How does a binder grip a surface that is greasy and charged at once? The site here, on an intracellular proteinase inhibitor BsuPI domain-containing protein from Paenibacillus, sets an exposed tryptophan and several aliphatic side chains beside a group of glutamates. Nonpolar groups benefit from being covered, while carboxylates give up their water reluctantly. Our binder is a nanobody, and every structure and binding outcome that follows comes from computation, with none measured in the laboratory.

Target sequence: MPKYTHANSANEGTFTPFLITDKEVVLTSVIAMHVSPGNRIILQMEVGWEKPMNWDMGEIEIVLRKDAPDGPVVYWTLESCFVSAHTIVEQVEIGENPVHVYYLSVLSSEHRAIIVGPYLLKCTVME

Starting nanobody: EVQLVESGGGVVQPGGSLRLSCVASRISVGDNVMAWYRQTPGNQRDWLATIYSSGKLMYADSVKGRFTVSRDNAKNTVYLQMNSLRPEDTALYYCRDRSGRYWGQGTLVTVSS

Modelled complex:
């Protein structure tokens, strides 16, 4: 049974789409509160993105970091698309402290991704 | 077509070490992003470590300090050195490249208690 939830998002059209590079960019963050040791923390991540016109295939790395924007990496994936994608991924963490912060960031080492939205990071603390 | 072949798995005691190998064909490991994953039955694959073409390394927090990824470009091989193994490290281990949409057979690591 969920005992706490927090989400942050940006809808398509609420920001100017931007090309990402090999330099990691933090999209958003969430705070997991009311955590008891051993609670499961479900992190749901969504990133809407598209390939730049000068590539035949888009490529994006999605990273979840714990406690600081440059903190320990707890999730990483490499995804591709031929036109555009709404990438939805999930990670489960085990709570250790009463409060944990998680950061959703993205990068593309060959500049093969434009962030268009929506994007979302949601945490759910389970008893 | 790209092929990645994992090997080096086996049975070890807790606290032991193993080195896994991933031999690649039709791509250069030195020009690609290569990553290691593992999977237990009934669960999703867990990401463990990534090596970039530049040689930059990234590790999942759960294995940082125990696992080390490296490569030998002359042998077109990526390695995963696993130290201080625990029973929870028992899994089927896989490597992937940048373009990889395919999961091979993997190599089985069993850490017996």
């Amino acid at each position: 049974m969920p005992k706490y939830t927090h989400a942050n998002s940006a809808n398509e059209g609420t920001f100017t789409p931007f090309l990402i590079t090999d330099k990691e960019v933090v999209l958003t963050s969430v705070i997991a509160m009311h955590v008891s040791p051993g609670n499961r923390i479900i992190l749901q991540m969504e990133v809407g993105w598209e390939k730049p016109m000068n590539w035949d295939m888009g490529e994006i790395e999605i990273v979840l970091r714990k406690d600081a924007p440059d903190g320990p990496v707890v999730y990483w994936t490499l995804e591709s698309c031929f036109v555009s994608a709404h990438t939805i991924v999930e990670q489960v963490e085990i709570g250790e402290n009463p409060v944990h912060v998680y950061y959703l960031s993205v990068l593309s080492s060959e500049h093969r991704a434009i962030i268009v939205g929506p994007y979302l990071l949601k945490c759910t603390v389970m008893e | 077509e790209v092929q990645l072949v994992e090997s080096g798995g086996g049975v070890v005691q807790p606290g032991g070490s193993l080195r896994l190998s991933c031999v690649a064909s039709r791509i250069s490991v030195g020009d690609n992003v290569m990553a290691w994953y593992r999977q237990t039955p009934g669960n999703q694959r867990d990401w463990l470590a990534t090596i970039y073409s530049s040689g930059k390394l990234m590790y999942a927090d759960s294995v940082k300090g125990r696992f080390t990824v490296s490569r030998d470009n002359a042998k077109n091989t990526v390695y995963l050195q696993m130290n201080s193994l625990r029973p929870e490290d028992t899994a089927l281990y896989y490597c992937r490249d940048r373009s990889g949409r395919y999961w091979g057979q993997g190599t089985l690591v069993t850490v017996s208690s």

Residues are numbered sequentially along each chain, not by an antibody scheme. Substitutions are always in the nanobody. Each variant is built on and compared with the reference, the best design so far, beginning with the starting sequence.

Q: Arg98, in CDR3, lies against the target's Glu59 and Leu78 and forms salt bridges with Glu59 and Glu110, though it is also near the like-charged Arg112. What does R98L do?

A: It is expected to hurt, and the reference stays. The variant cannot be placed on the target with confidence. Leucine would remove any repulsion from Arg112, but it abandons both glutamates, which probably matter more.

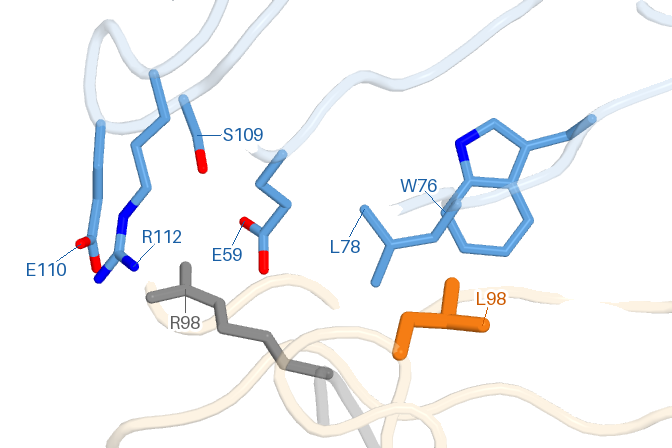
R98L laid onto the reference pose near target Glu59, Leu78, Glu110 and Arg112, with the old side chain gray, the new one orange and target residues blue. The close-ups each come from a single predicted structure, whose polar contacts are dashed; some don't hold up in repeat predictions, and the text doesn't count them.

Q: Thr50, in CDR2, rests on the target's Trp76. How does T50K fare?

A: It scores below the reference and is set aside. No reliable pose emerges. Although the target offers acids nearby, this position faces an indole ring, where a long, charged side chain is probably hard to accommodate.

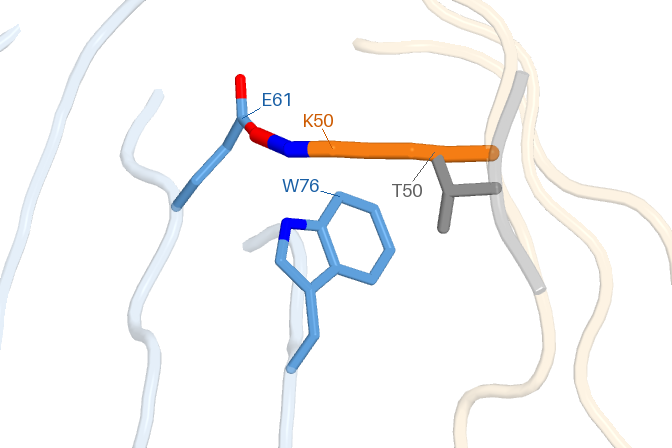
T50K with target Glu61 and Trp76.

Q: Ala35, in CDR1, also touches Trp76, while Tyr52, in CDR2, leans on the target's Glu61 and hydrogen bonds to it. What comes of A35M+Y52N?

A: The pair is computed to be unfavorable and is dropped. The binding geometry is uncertain. Methionine may crowd the tryptophan, or asparagine may fall short of the glutamate, and we cannot tell which is responsible.

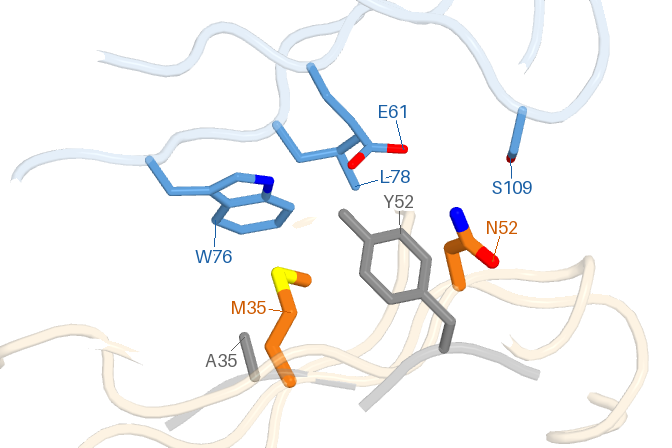
A35M+Y52N with target Glu61, Trp76, Leu78 and Ser109.

Q: Val33, in CDR1, and Thr50 both contact Trp76. What about V33I+T50V?

A: This variant scores above the reference and takes its place. Ile33 touches Trp76 and reaches the target's Leu78 too, while Val50 stays on Trp76. One substitution adds a carbon and the other trades a hydroxyl for a methyl, so both plausibly suit this nonpolar patch, but neither can be credited alone.

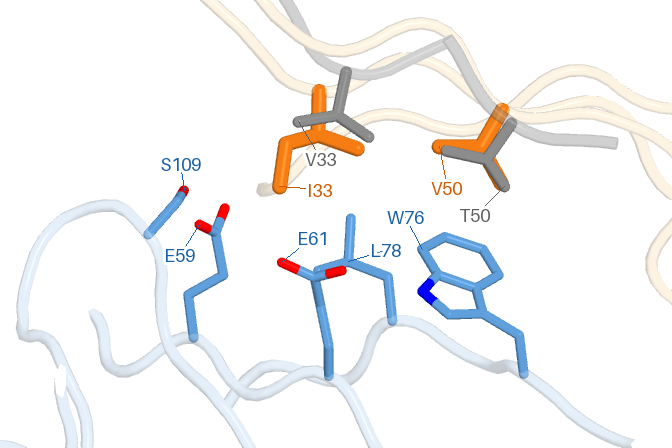
V33I+T50V with target Glu61, Trp76 and Leu78.

Q: In the new reference, Ala35 still meets Trp76 and Tyr52 still bonds to Glu61. Where does A35L+Y52N land?

A: Far below the reference, so it goes no further. The model finds no convincing arrangement for the complex. Both variants that enlarge position 35 also carry Asn52, so excess bulk and a lost tyrosine remain equally possible explanations.

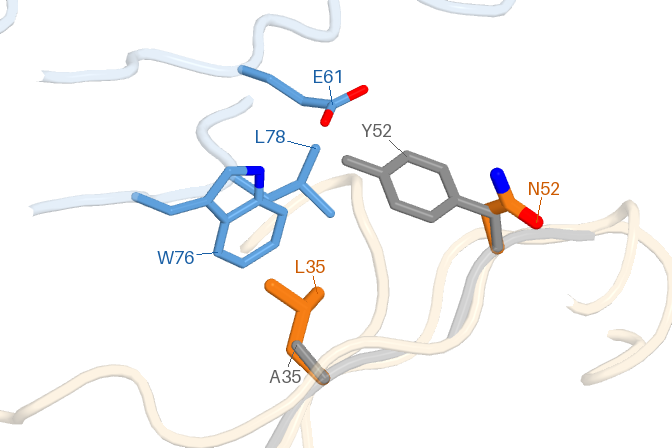
A35L+Y52N laid onto the reference pose near target Glu61, Trp76 and Leu78.

Q: Arg101, in CDR3, only grazes the target's Phe82. What is the effect of R101K?

A: The two designs score about level, and we keep the arginine. Lys101 makes no lasting contact with the target. The swap preserves the charge at the fringe of the interface, where there was probably little to gain or lose.

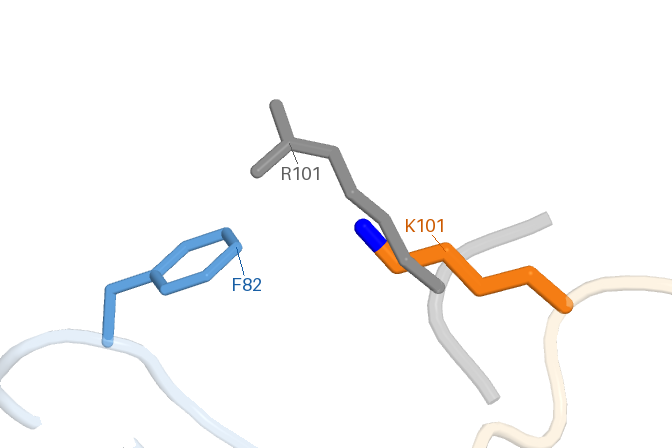
R101K with target Phe82.

Q: Arg98 now lies along Glu59 and pairs with both Glu59 and Glu110, with the target's Arg112 still close. What happens with R98S?

A: It is expected to hurt badly and is not kept. No dependable pose is found. Serine is polar but short and neutral. Since leucine also loses here, the likely requirement is a positive charge with enough reach to meet the two carboxylates.

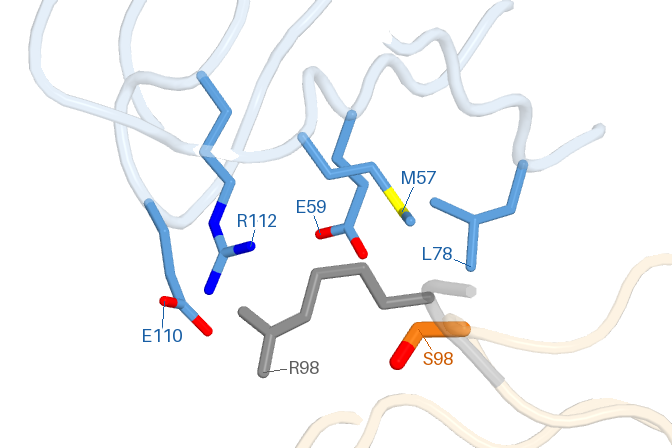
R98S with target Glu59, Leu78, Glu110 and Arg112.

Q: Val50 sits against Trp76. How does V50A compare?

A: It scores below the reference, which retains valine. The variant's placement is uncertain. Removing two methyl groups probably leaves a gap beside the indole, suggesting that being nonpolar is not enough and the residue must also fill the space.

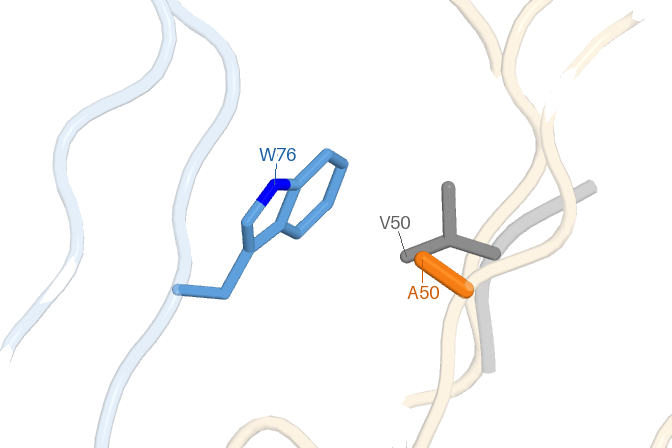
V50A with target Trp76.

Q: Ala35 presents its methyl group to Trp76. What does A35S bring?

A: It is computed to be strongly favorable and becomes the reference. Ser35 still contacts Trp76. Elsewhere, Arg98 no longer lies snugly against Glu59, although its salt bridges remain. These contacts do not explain the gain. Serine stays small, and its hydroxyl might help organize the nanobody's own surface, but that is conjecture.

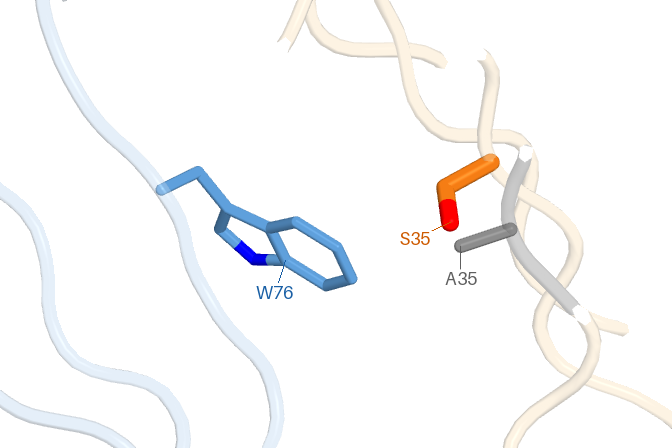
A35S with target Trp76.

Q: In this reference, Tyr52 rests on Glu61 and hydrogen bonds to both Glu61 and Trp76. What follows from Y52L?

A: The variant scores far below the reference and is discarded. It has no trustworthy pose. Leucine offers no hydrogen bond donor, and a plain hydrocarbon is likely a poor neighbor for the target's carboxylate.

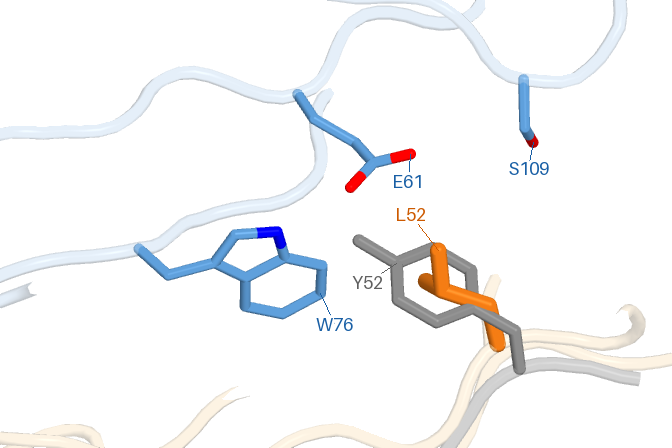
Y52L with target Glu61, Trp76 and Ser109.

Q: Back at Val50, still in contact with Trp76, what do we get from V50F?

A: A substitution expected to hurt a great deal, so valine stays. The complex cannot be modelled confidently. Aromatic rings can stack, but only if there is room. With alanine, lysine and phenylalanine all losing, this position seems to fit a compact, branched side chain.

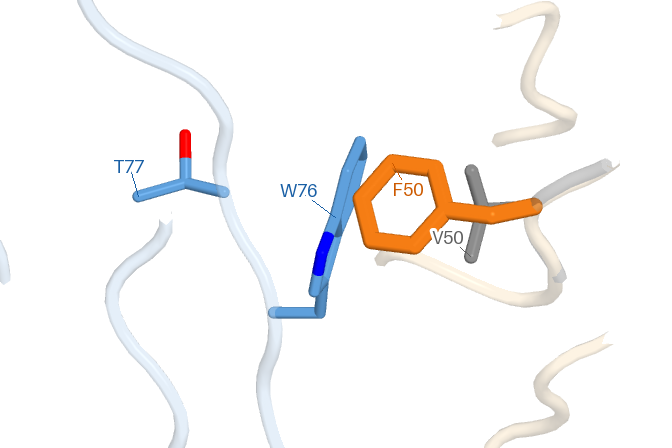
V50F laid onto the reference pose near target Trp76 and Thr77.

Q: Tyr52 has its hydrogen bonds to Glu61 and Trp76, and lies against the former. How does Y52R turn out?

A: It scores far above the reference and is carried forward. Arg52 keeps the close contact with Glu61 and forms a salt bridge with it. Meanwhile the nanobody's Met58 picks up the target's Val63, and its Trp47 loses touch with the target's Tyr75. The likely explanation is that arginine, like tyrosine, is long and donates hydrogen bonds, but also complements the glutamate's charge. Leucine does neither, and asparagine is short and neutral.

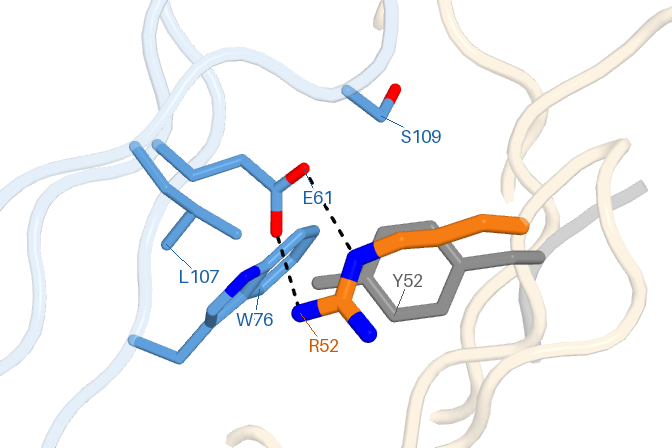
Y52R with target Glu61, Trp76, Leu107 and Ser109.

Q: By now, Ile33 makes its contact with the target's Leu78. What does I33S do?

A: It is computed to be very unfavorable, and the reference is unchanged. Ser33 only brushes Leu78. A short polar group probably cannot replace the hydrocarbon surface that isoleucine lays against leucine, so what suits position 35 does not transfer to its neighbor.

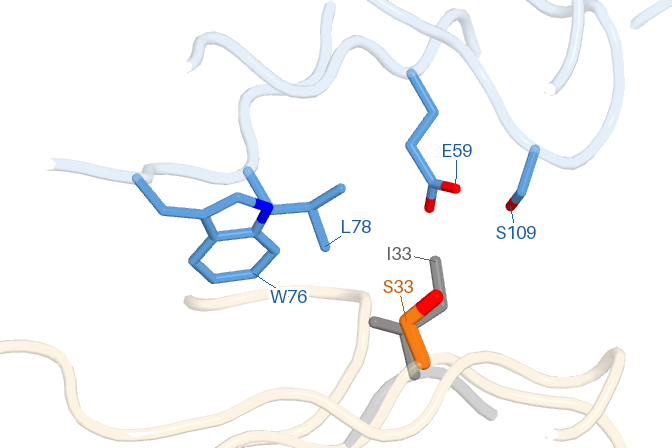
I33S with target Glu59, Trp76 and Leu78.

Q: Ser35 lies against Trp76. What is the verdict on S35R?

A: It is expected to hurt severely, so serine remains. The model settles on no clear pose. Arginine probably brings too much bulk, along with a charge that is costly to bury. Positive charge appears useful on this target where it directly meets an acid.

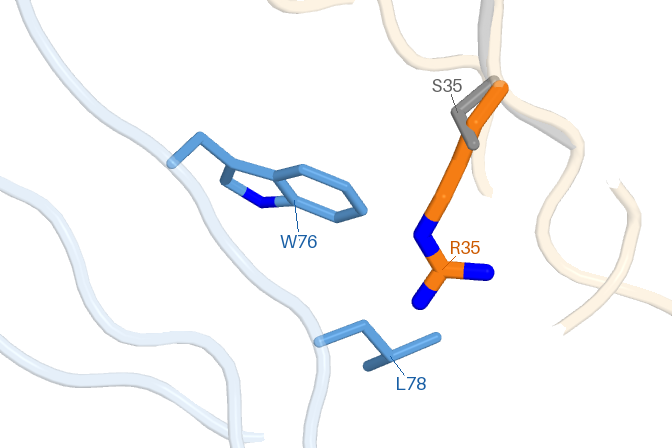
S35R laid onto the reference pose near target Trp76 and Leu78.

Q: Ser35 touches Trp76, and Arg52 lies against Glu61 in a salt bridge. How does S35I+R52Y fare?

A: The pair scores well below the reference, a large loss, and is not adopted. Ile35 still contacts Trp76. Tyr52 hydrogen bonds to Glu61 and touches both it and the target's Ser109, but the salt bridge is gone, and the nanobody's Met58 loses Val63 and Trp76. Undoing the earlier gain at position 52 could account for much of this, leaving isoleucine's share unknown.

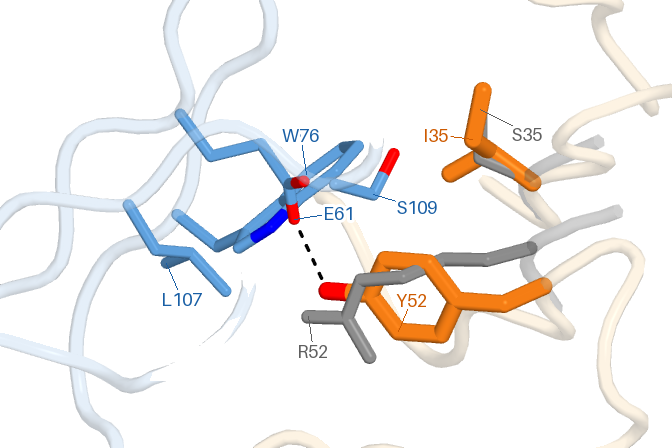
S35I+R52Y with target Glu61, Trp76, Leu107 and Ser109.

Q: Ile33 rests on Leu78. What results from I33G?

A: Glycine is computed to be highly unfavorable, and isoleucine is kept. The variant's position on the target is unresolved. Deleting the side chain removes the surface that meets Leu78 and may loosen CDR1 as well. Together with serine, this points to a need for nonpolar bulk here.

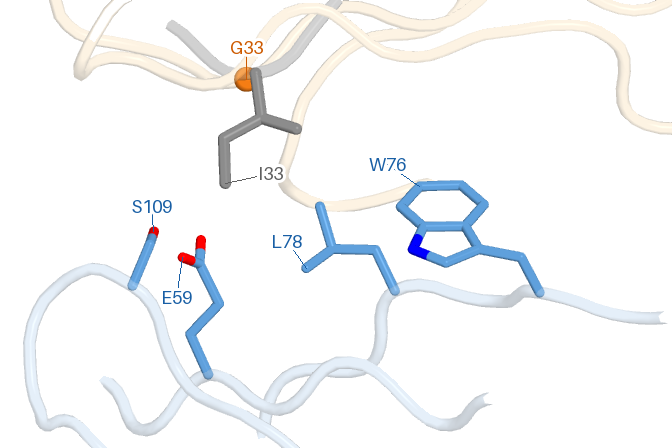
I33G with target Glu59, Trp76 and Leu78.

The best design overall carries V33I+A35S+T50V+Y52R. It scores far above the starting nanobody, and its interface is predicted with confidence.

Final nanobody: EVQLVESGGGVVQPGGSLRLSCVASRISVGDNIMSWYRQTPGNQRDWLAVIRSSGKLMYADSVKGRFTVSRDNAKNTVYLQMNSLRPEDTALYYCRDRSGRYWGQGTLVTVSS

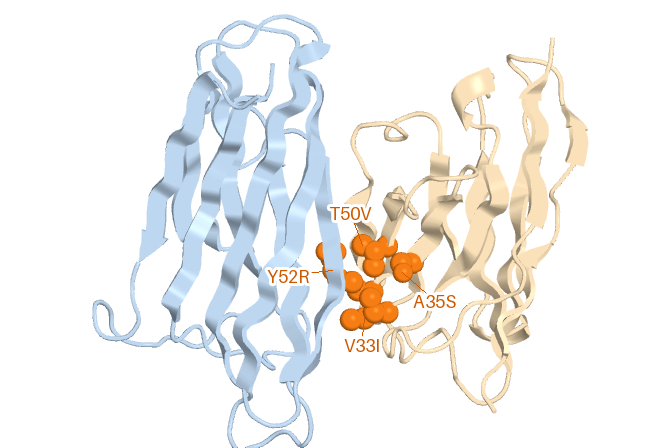
The whole final complex, with the target pale blue, the nanobody pale orange and the side chains that differ from the start as orange spheres.

So what does this target want? Around its Trp76 and Leu78, the predictions favor a close fit: a small serine at nanobody position 35, a compact valine at 50, and an isoleucine at 33 to reach the leucine. At its glutamates they favor long, positive side chains, with Arg52 meeting Glu61 and Arg98 meeting Glu59 and Glu110, despite the nearby Arg112.

Other nanobody residues support the modelled interface, though no variant tests them. Trp47 and Met58 cover the target's Val73 and Trp76, and Met58 also reaches Val63. Lys56 pairs with the target's Asp22, while the nanobody's Asp61 touches Pro72 and makes a backbone hydrogen bond with Val73. Position 101 seems indifferent between arginine and lysine.

The predictions argue against long, charged side chains at 35 and 50, an aromatic ring or a mere methyl at 50, trimming 33 to serine or glycine, and giving up the charge at 52 or 98. Larger nonpolar residues at 35 are also doubtful, although they appear only alongside another substitution. The favored binder fits the nonpolar patch without crowding it and puts its positive charges where the target's acids can meet them.